# Reading a glutaredoxin interface through substitutions

The surface this binder covers combines exposed hydrophobic side chains with an arginine-rich stretch. It belongs to a glutaredoxin family protein from Planctomycetota, and the binder is a 72-residue miniprotein.

Target sequence: MNKVTFFTKDCCPLCESAWFVVERLRGRLPFDVEKIDITDPGNRRWYAMYCNDIPVIHLNGREVFRHRVSERRLRELIESAEGGA

Starting binder: NPPPYKSEEERERIFVALVAISPELDALEFSGDPARLRVFIRRFERFVRRYPNVQPVLDEAREVLRRAEAAQ

The two are predicted to dock like this:
């Protein structure tokens, strides 16, 4: 099962719009989603790495987007990863 | 650091605009039409001037235009 990791924080309009896209695609294709709030005390490493670039999106542990998610590109990436299994 | 918006109305306006812009930019990238991308960018520049935190999306659109121009 493909896994999407969504790095985010509260009060982030770019994050909100990108999340809308991820959820819409999730209704059409199977994949797991994990949200990570980079401001959580346990996530200092992620905060240092991404605080100026959220939202950041990983597919199967690899960064694929920053700032905005393309639904078309995300669908293509997920379908390609399924084909490679 | 100042918040990216000053009111709930402003937050909603930014969200609605970004949700509308995302599929439009995807379609423009797929078409590869520089003229349509330039029109989109001129319109979006005015929005970003008002909401500077959206600048990374404008930067992406400009890169899409550069690729479309190189493909001609």
């Amino acid at each position: 099962m493909n896994k999407v990791t969504f790095f985010t924080k509260d009060c982030c309009p770019l994050c909100e719009s990108a999340w809308f896209v991820v959820e819409r695609l999730r209704g059409r294709l199977p994949f797991d989603v994990e949200k990570i709030d980079i401001t959580d005390p346990g996530n200092r490493r992620w905060y240092a790495m991404y605080c100026n670039d959220i939202p950041v999106i990983h597919l199967n542990g690899r960064e694929v987007f920053r700032h905005r998610v393309s639904e078309r590109r995300l669908r293509e990436l997920i379908e390609s990863a399924e084909g490679g299994a | 650091n100042p918040p990216p918006y000053k009111s709930e109305e402003e937050r909603e306006r930014i969200f609605v605009a970004l949700v509308a812009i995302s599929p439009e930019l995807d379609a423009l990238e797929f078409s590869g039409d520089p003229a349509r991308l330039r029109v989109f960018i001129r319109r979006f520049e005015r929005f970003v001037r008002r909401y500077p935190n959206v600048q990374p999306v404008l930067d992406e659109a400009r890169e899409v235009l550069r690729r479309a121009e190189a493909a001609q």

All structures and outcomes here are computed predictions of the interface, not measurements.

The binder's first helix lies across target Pro13, Leu14, Glu16, Ser17 and Phe20 and continues toward Arg68, Arg72 and Arg73. Its opening loop and third helix add flanking contacts. Each variant is compared with the working design, the best so far, which begins as the starting binder.

## I14F + L25E + E29Q

How do these changes along the first helix fare?

Result: Predicted binding is far weaker. Binder Ile14 originally rests on target Pro13, Leu25 lies against Arg68, and Glu29 forms a salt bridge with Arg73. The variant has no reliable pose, so altered packing and lost charge pairing are only possible causes.

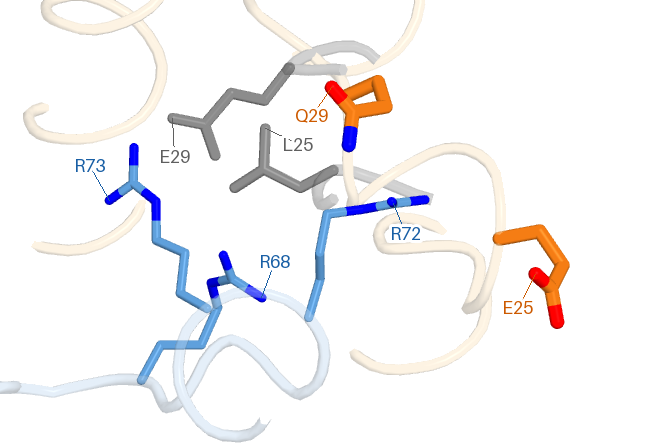
E29Q and L25E overlaid on the starting pose near target Arg68, Arg72 and Arg73, with old side chains gray, new ones orange and target residues blue. Each close-up shows one of several predicted models, with close polar atoms joined by dashes; the text follows the consensus of the predictions, so the two can differ.

## I14D + V57Q

What follows when two aliphatic side chains become polar?

Result: A large predicted loss, with no dependable placement of the binder. Its Ile14 and Val57 normally touch target Pro13 and Arg68. Proline's nonpolar ring is probably a poor partner for aspartate, though the substitutions cannot be separated.

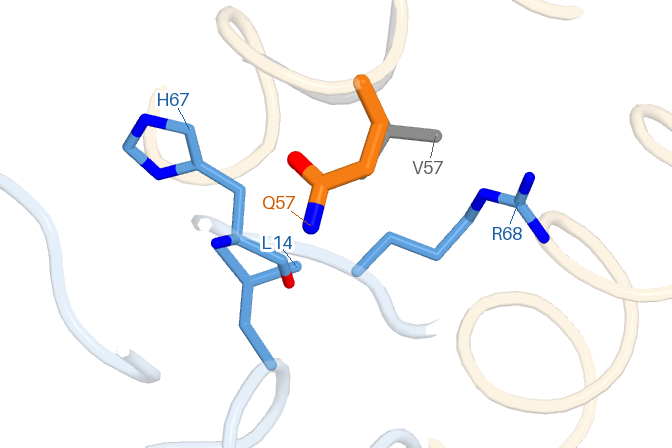
V57Q overlaid on the starting pose near target Leu14, His67 and Arg68.

## F15N + L18Q

What do amides do in the middle of the first helix?

Result: Computed binding goes down sharply, and the pose becomes uncertain. In the working design, binder Phe15 covers target Glu16, Ser17 and Phe20, while Leu18 meets Leu14 and Ser17. Amides likely shield this patch from water less well.

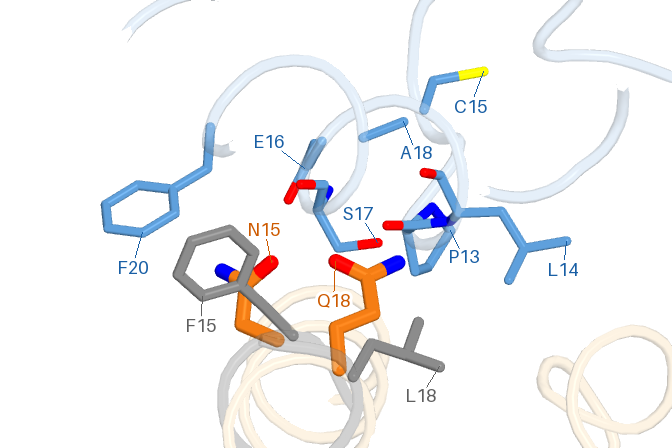
L18Q and F15N overlaid on the starting pose near target Leu14, Glu16, Ser17 and Phe20.

## I14L + F15A + F30E

How does the binder respond to an isomer swap and two fewer rings?

Result: Predicted affinity decreases. Binder Leu14 keeps the contact with target Pro13, but Ala15 reaches only Glu16, leaving Ser17 and Phe20. Binder Leu18 shifts from Ser17 to Pro13, and Glu30 gives up Arg72. Reduced coverage at position 15 is a plausible cause.

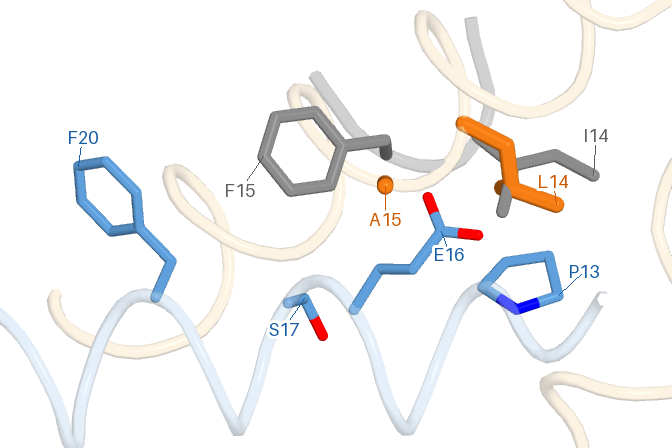
F15A and I14L with target Pro13, Glu16, Ser17 and Phe20.

## Y5F + V57S

What happens when one position loses a hydroxyl and another gains one?

Result: The pair is predicted to be severely damaging, and the binder docks differently. Its residue 5 leaves target Cys11 and Pro13 for Glu79 and Ser80, while residue 57 trades packing on Arg68 for hydrogen bonds to Glu76. Either substitution could drive the move.

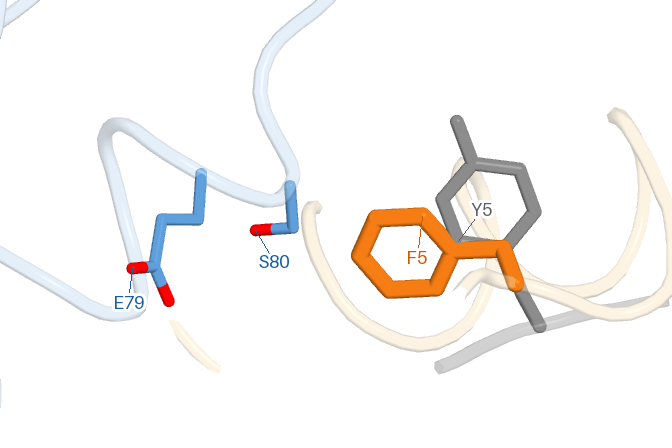
Y5F in an overlay of the two binders, with target Glu79 and Ser80.

## R11Y + E60K

What comes of removing one charge and reversing another?

Result: Predicted binding is much weaker, and no trustworthy pose emerges. The substitutions remove salt bridges from binder Arg11 to target Glu16 and from binder Glu60 to target Arg68. Lysine may also repel that arginine.

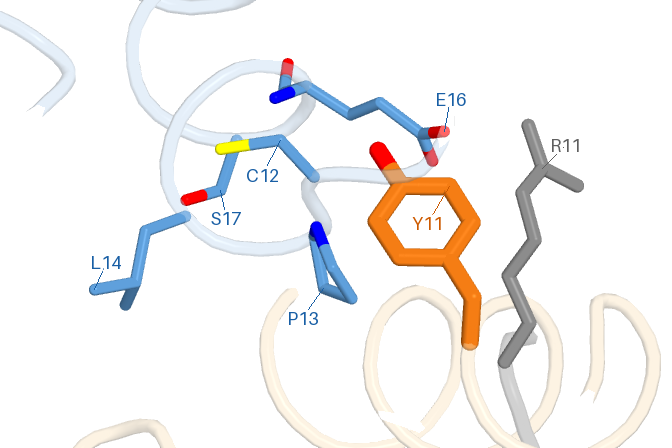
R11Y overlaid on the starting pose near target Pro13, Glu16 and Ser17.

## F30L + E60P + R67K

How does a set that puts proline in the third helix perform?

Result: Computed binding goes down steeply. Binder Leu30 still meets target Arg72, and Lys67 avoids the like-charge approach of Arg67 to target Arg73. However, Pro60 only grazes Arg68, and binder Ser22 loses its hydrogen bond to the Val69 backbone. Binder Glu29 now pairs with Arg68, but this apparently cannot offset the lost bridge from position 60 and possible helix distortion.

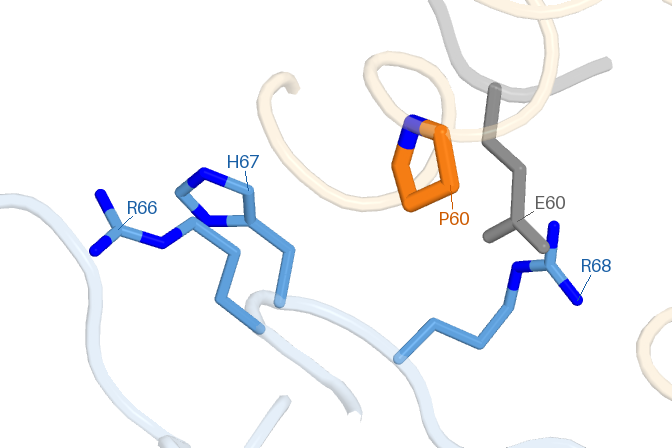
E60P with target Arg66, His67 and Arg68.

## Y5W + S22N + N53F

What is the effect of three larger side chains?

Result: Predicted affinity increases, and this becomes the working design. Binder Trp5 keeps target Cys11 and Pro13. Asn22 preserves the hydrogen bonds to Arg68 and the Val69 backbone and adds packing on Arg68. Where Asn53 merely brushed Leu14, Phe53 covers both Pro13 and Leu14, and binder Leu18 also reaches Pro13. Fuller burial of this nonpolar patch may explain the gain, though the credit is shared.

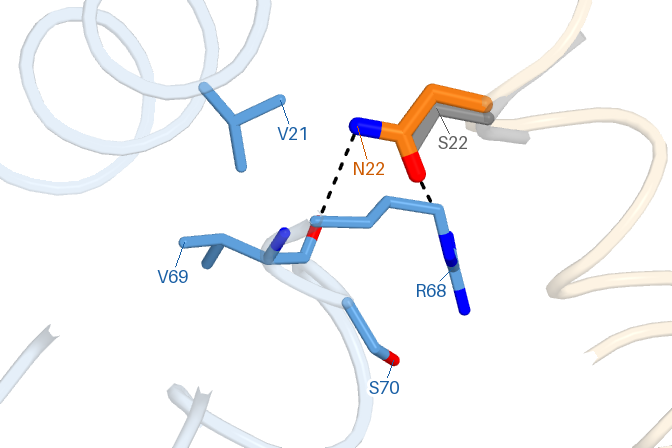
S22N with target Val21, Arg68, Val69 and Ser70.

## F30A + P34V

What do changes around the start of the second helix bring?

Result: The pair is predicted to be tolerated, with no clear change, and is not kept. Binder Ala30 scarcely reaches target Arg72, where Phe30 packed, and position 34 has no lasting contact either way. The ring appears dispensable.

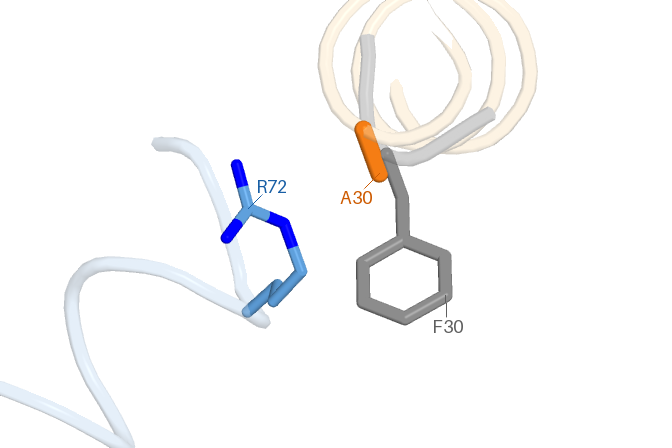
F30A with target Arg72.

## F44L + Y51H

How does replacing two aromatic residues in and after the second helix turn out?

Result: A predicted gain, and both substitutions carry forward. Neither position steadily touches the target before or after. Elsewhere, binder Pro3 gains packing on target Cys11, Pro4 on Pro13 and Glu60 on Arg68, while Asn22 and Val57 stop packing on Arg68. The binder may settle differently, but the contacts offer no direct explanation.

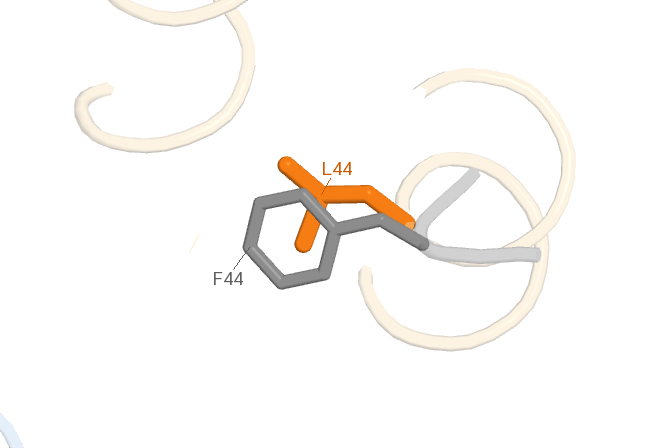
F44L, with no target residue near enough to draw.

## E12Q + F30A

What if Ala30 comes with the removal of a negative charge?

Result: Computed binding is essentially unchanged, so the working design stays. Binder position 12 has no persistent target contact, Ala30 lets go of target Arg72, and binder Ile14 slips off Pro13. Again, Phe30 seems to contribute little.

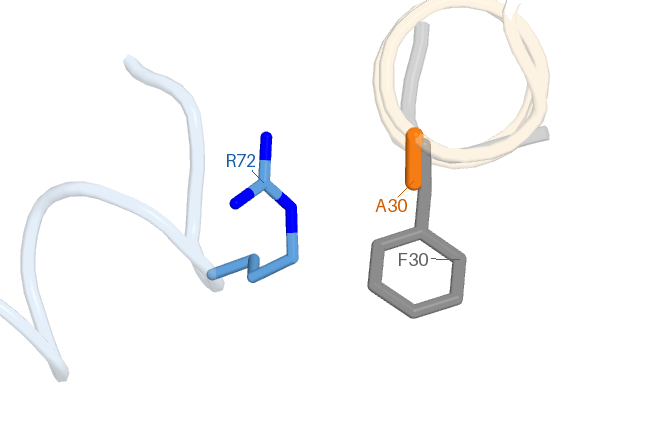
F30A alongside target Arg72.

## P4I + R11K + E29R

Where do a loop change and two new basic side chains lead?

Result: Predicted binding is weaker. Binder Ile4 still touches target Pro13, but Lys11 fails to keep arginine's salt bridge to Glu16, and Arg29 loses glutamate's bridge to Arg73. Binder Pro3, Val19 and Asp26 also shed contacts. The broken charge pairs are likely contributors.

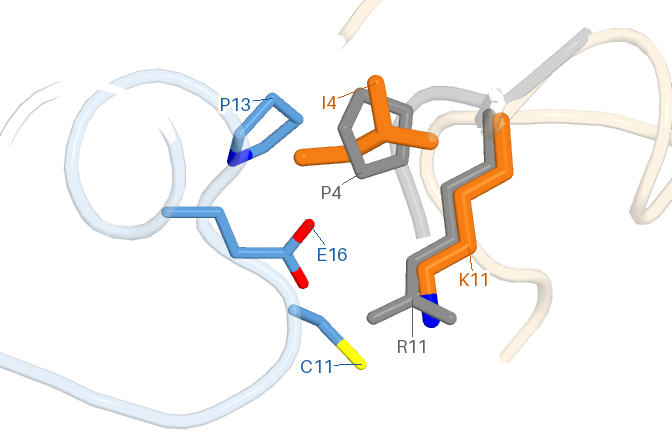
P4I and R11K with target Cys11, Pro13 and Glu16.

## P23A + V54A

What do two alanines do within the helices?

Result: The pair is predicted to be advantageous and joins the working design. Binder position 23 stays without steady target contact, while Ala54 just brushes target Leu14, which Val54 did not. Alanine favors helices and might ease the fit, but these contacts explain little.

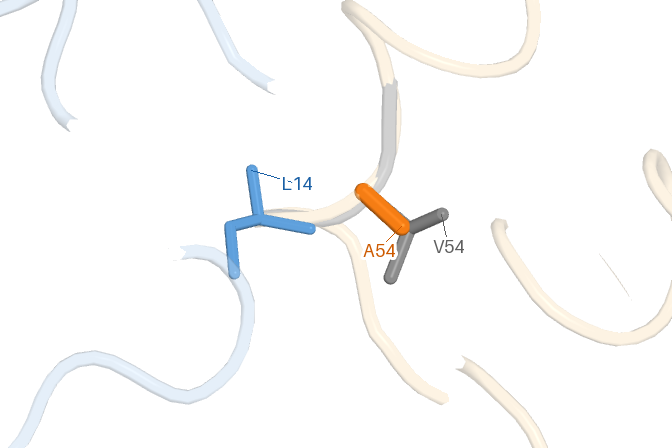
V54A with target Leu14.

## D26S + E29Y

How does the first helix fare with two acids replaced?

Result: Predicted affinity decreases, and the pose changes. Binder Asp26 had bridged to target Arg68 and hydrogen-bonded to Ser70 and the Glu71 backbone, while Glu29 paired with Arg73. Ser26 instead lies by target Cys51 and Asn52, and Tyr29 by Tyr47, Ala48 and Cys51. The acids probably help hold the original orientation.

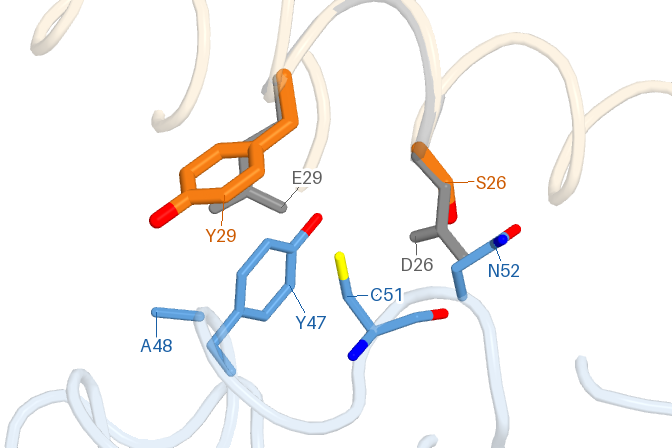
D26S and E29Y in an overlay of the two binders, with target Tyr47, Ala48, Cys51 and Asn52.

## N22Q + D26E

What does lengthening two polar side chains by one carbon do?

Result: Computed binding goes down. Binder Gln22 loses the hydrogen bonds to target Arg68 and the Val69 backbone. Glu26 still touches Ser70 and finds the Arg72 backbone, but gives up the Arg68 salt bridge and the bonds to Ser70 and Glu71. Since the functional groups are unchanged, reach seems to matter.

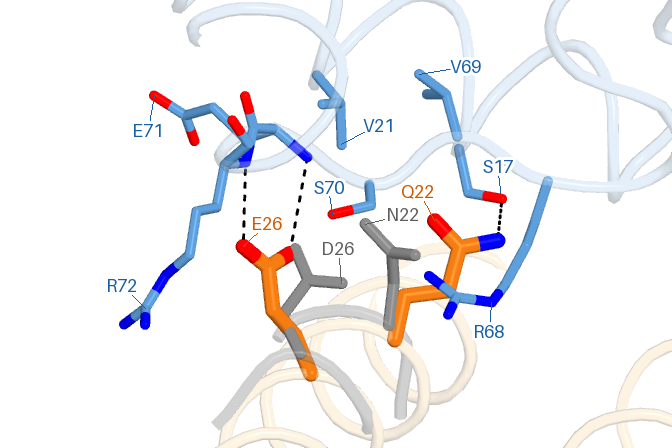
D26E and N22Q with target Arg68, Val69, Ser70, Glu71 and Arg72.

## W5R + F53M + A54M

How do long, flexible side chains perform at these positions?

Result: A predicted loss. Binder Arg5 leaves target Cys11 and Pro13, and neighboring Pro3 and Pro4 lose their packing too. Met53 retains only Pro13, while Met54 takes up Leu14. Flexible chains apparently cover this patch less effectively than the rings do.

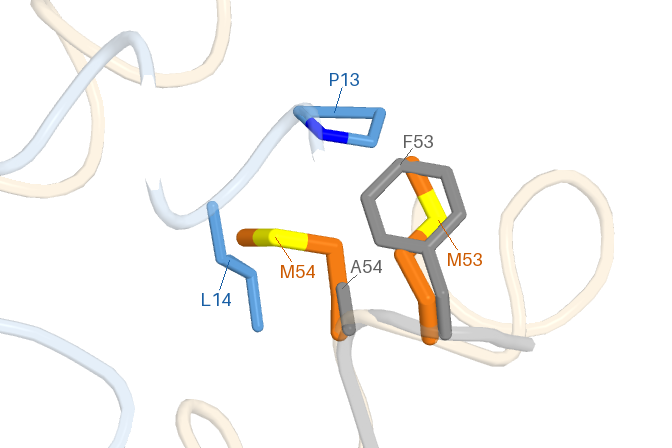
F53M and A54M with target Pro13 and Leu14.

## What the target wants from a binder

The best design carries Y5W + S22N + P23A + F44L + Y51H + N53F + V54A. Its predicted binding is far stronger than the starting binder's, and its modelled interface is confident.

Final binder: NPPPWKSEEERERIFVALVAINAELDALEFSGDPARLRVFIRRLERFVRRHPFAQPVLDEAREVLRRAEAAQ

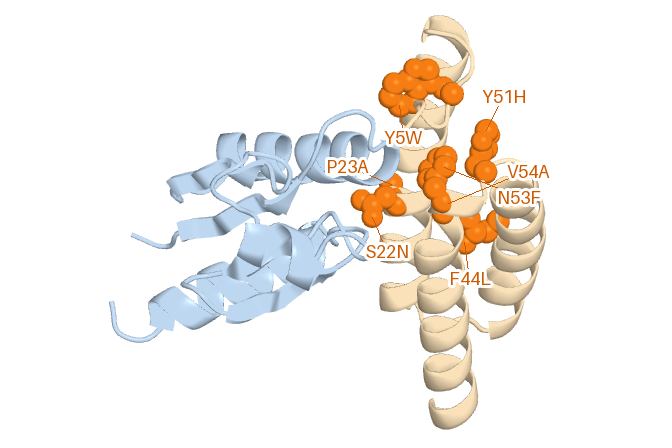
The whole final complex, with the target pale blue, the binder pale orange and side chains that differ from the start as orange spheres.

Although the substitutions come in groups, the predictions favor hydrophobic cover over target Cys11, Pro13, Leu14 and Phe20. The binder supplies it with rings at 5, 15 and 53, aliphatic side chains at 14, 18 and 19, and prolines in its opening loop.

They also favor complementary charges: binder Arg11 against target Glu16, Asp26 and Glu60 against Arg68, and Glu29 against Arg73. Short polar residues, Asn22 and Asp26, suit the target's loop from Arg68 to Ser70. Binder position 30 tolerates alanine, and changes outside the direct contacts can help.

The predictions argue against polar replacements on the hydrophobic face, removing or reversing the paired charges, proline at 60, and lengthening residues 22 and 26 together.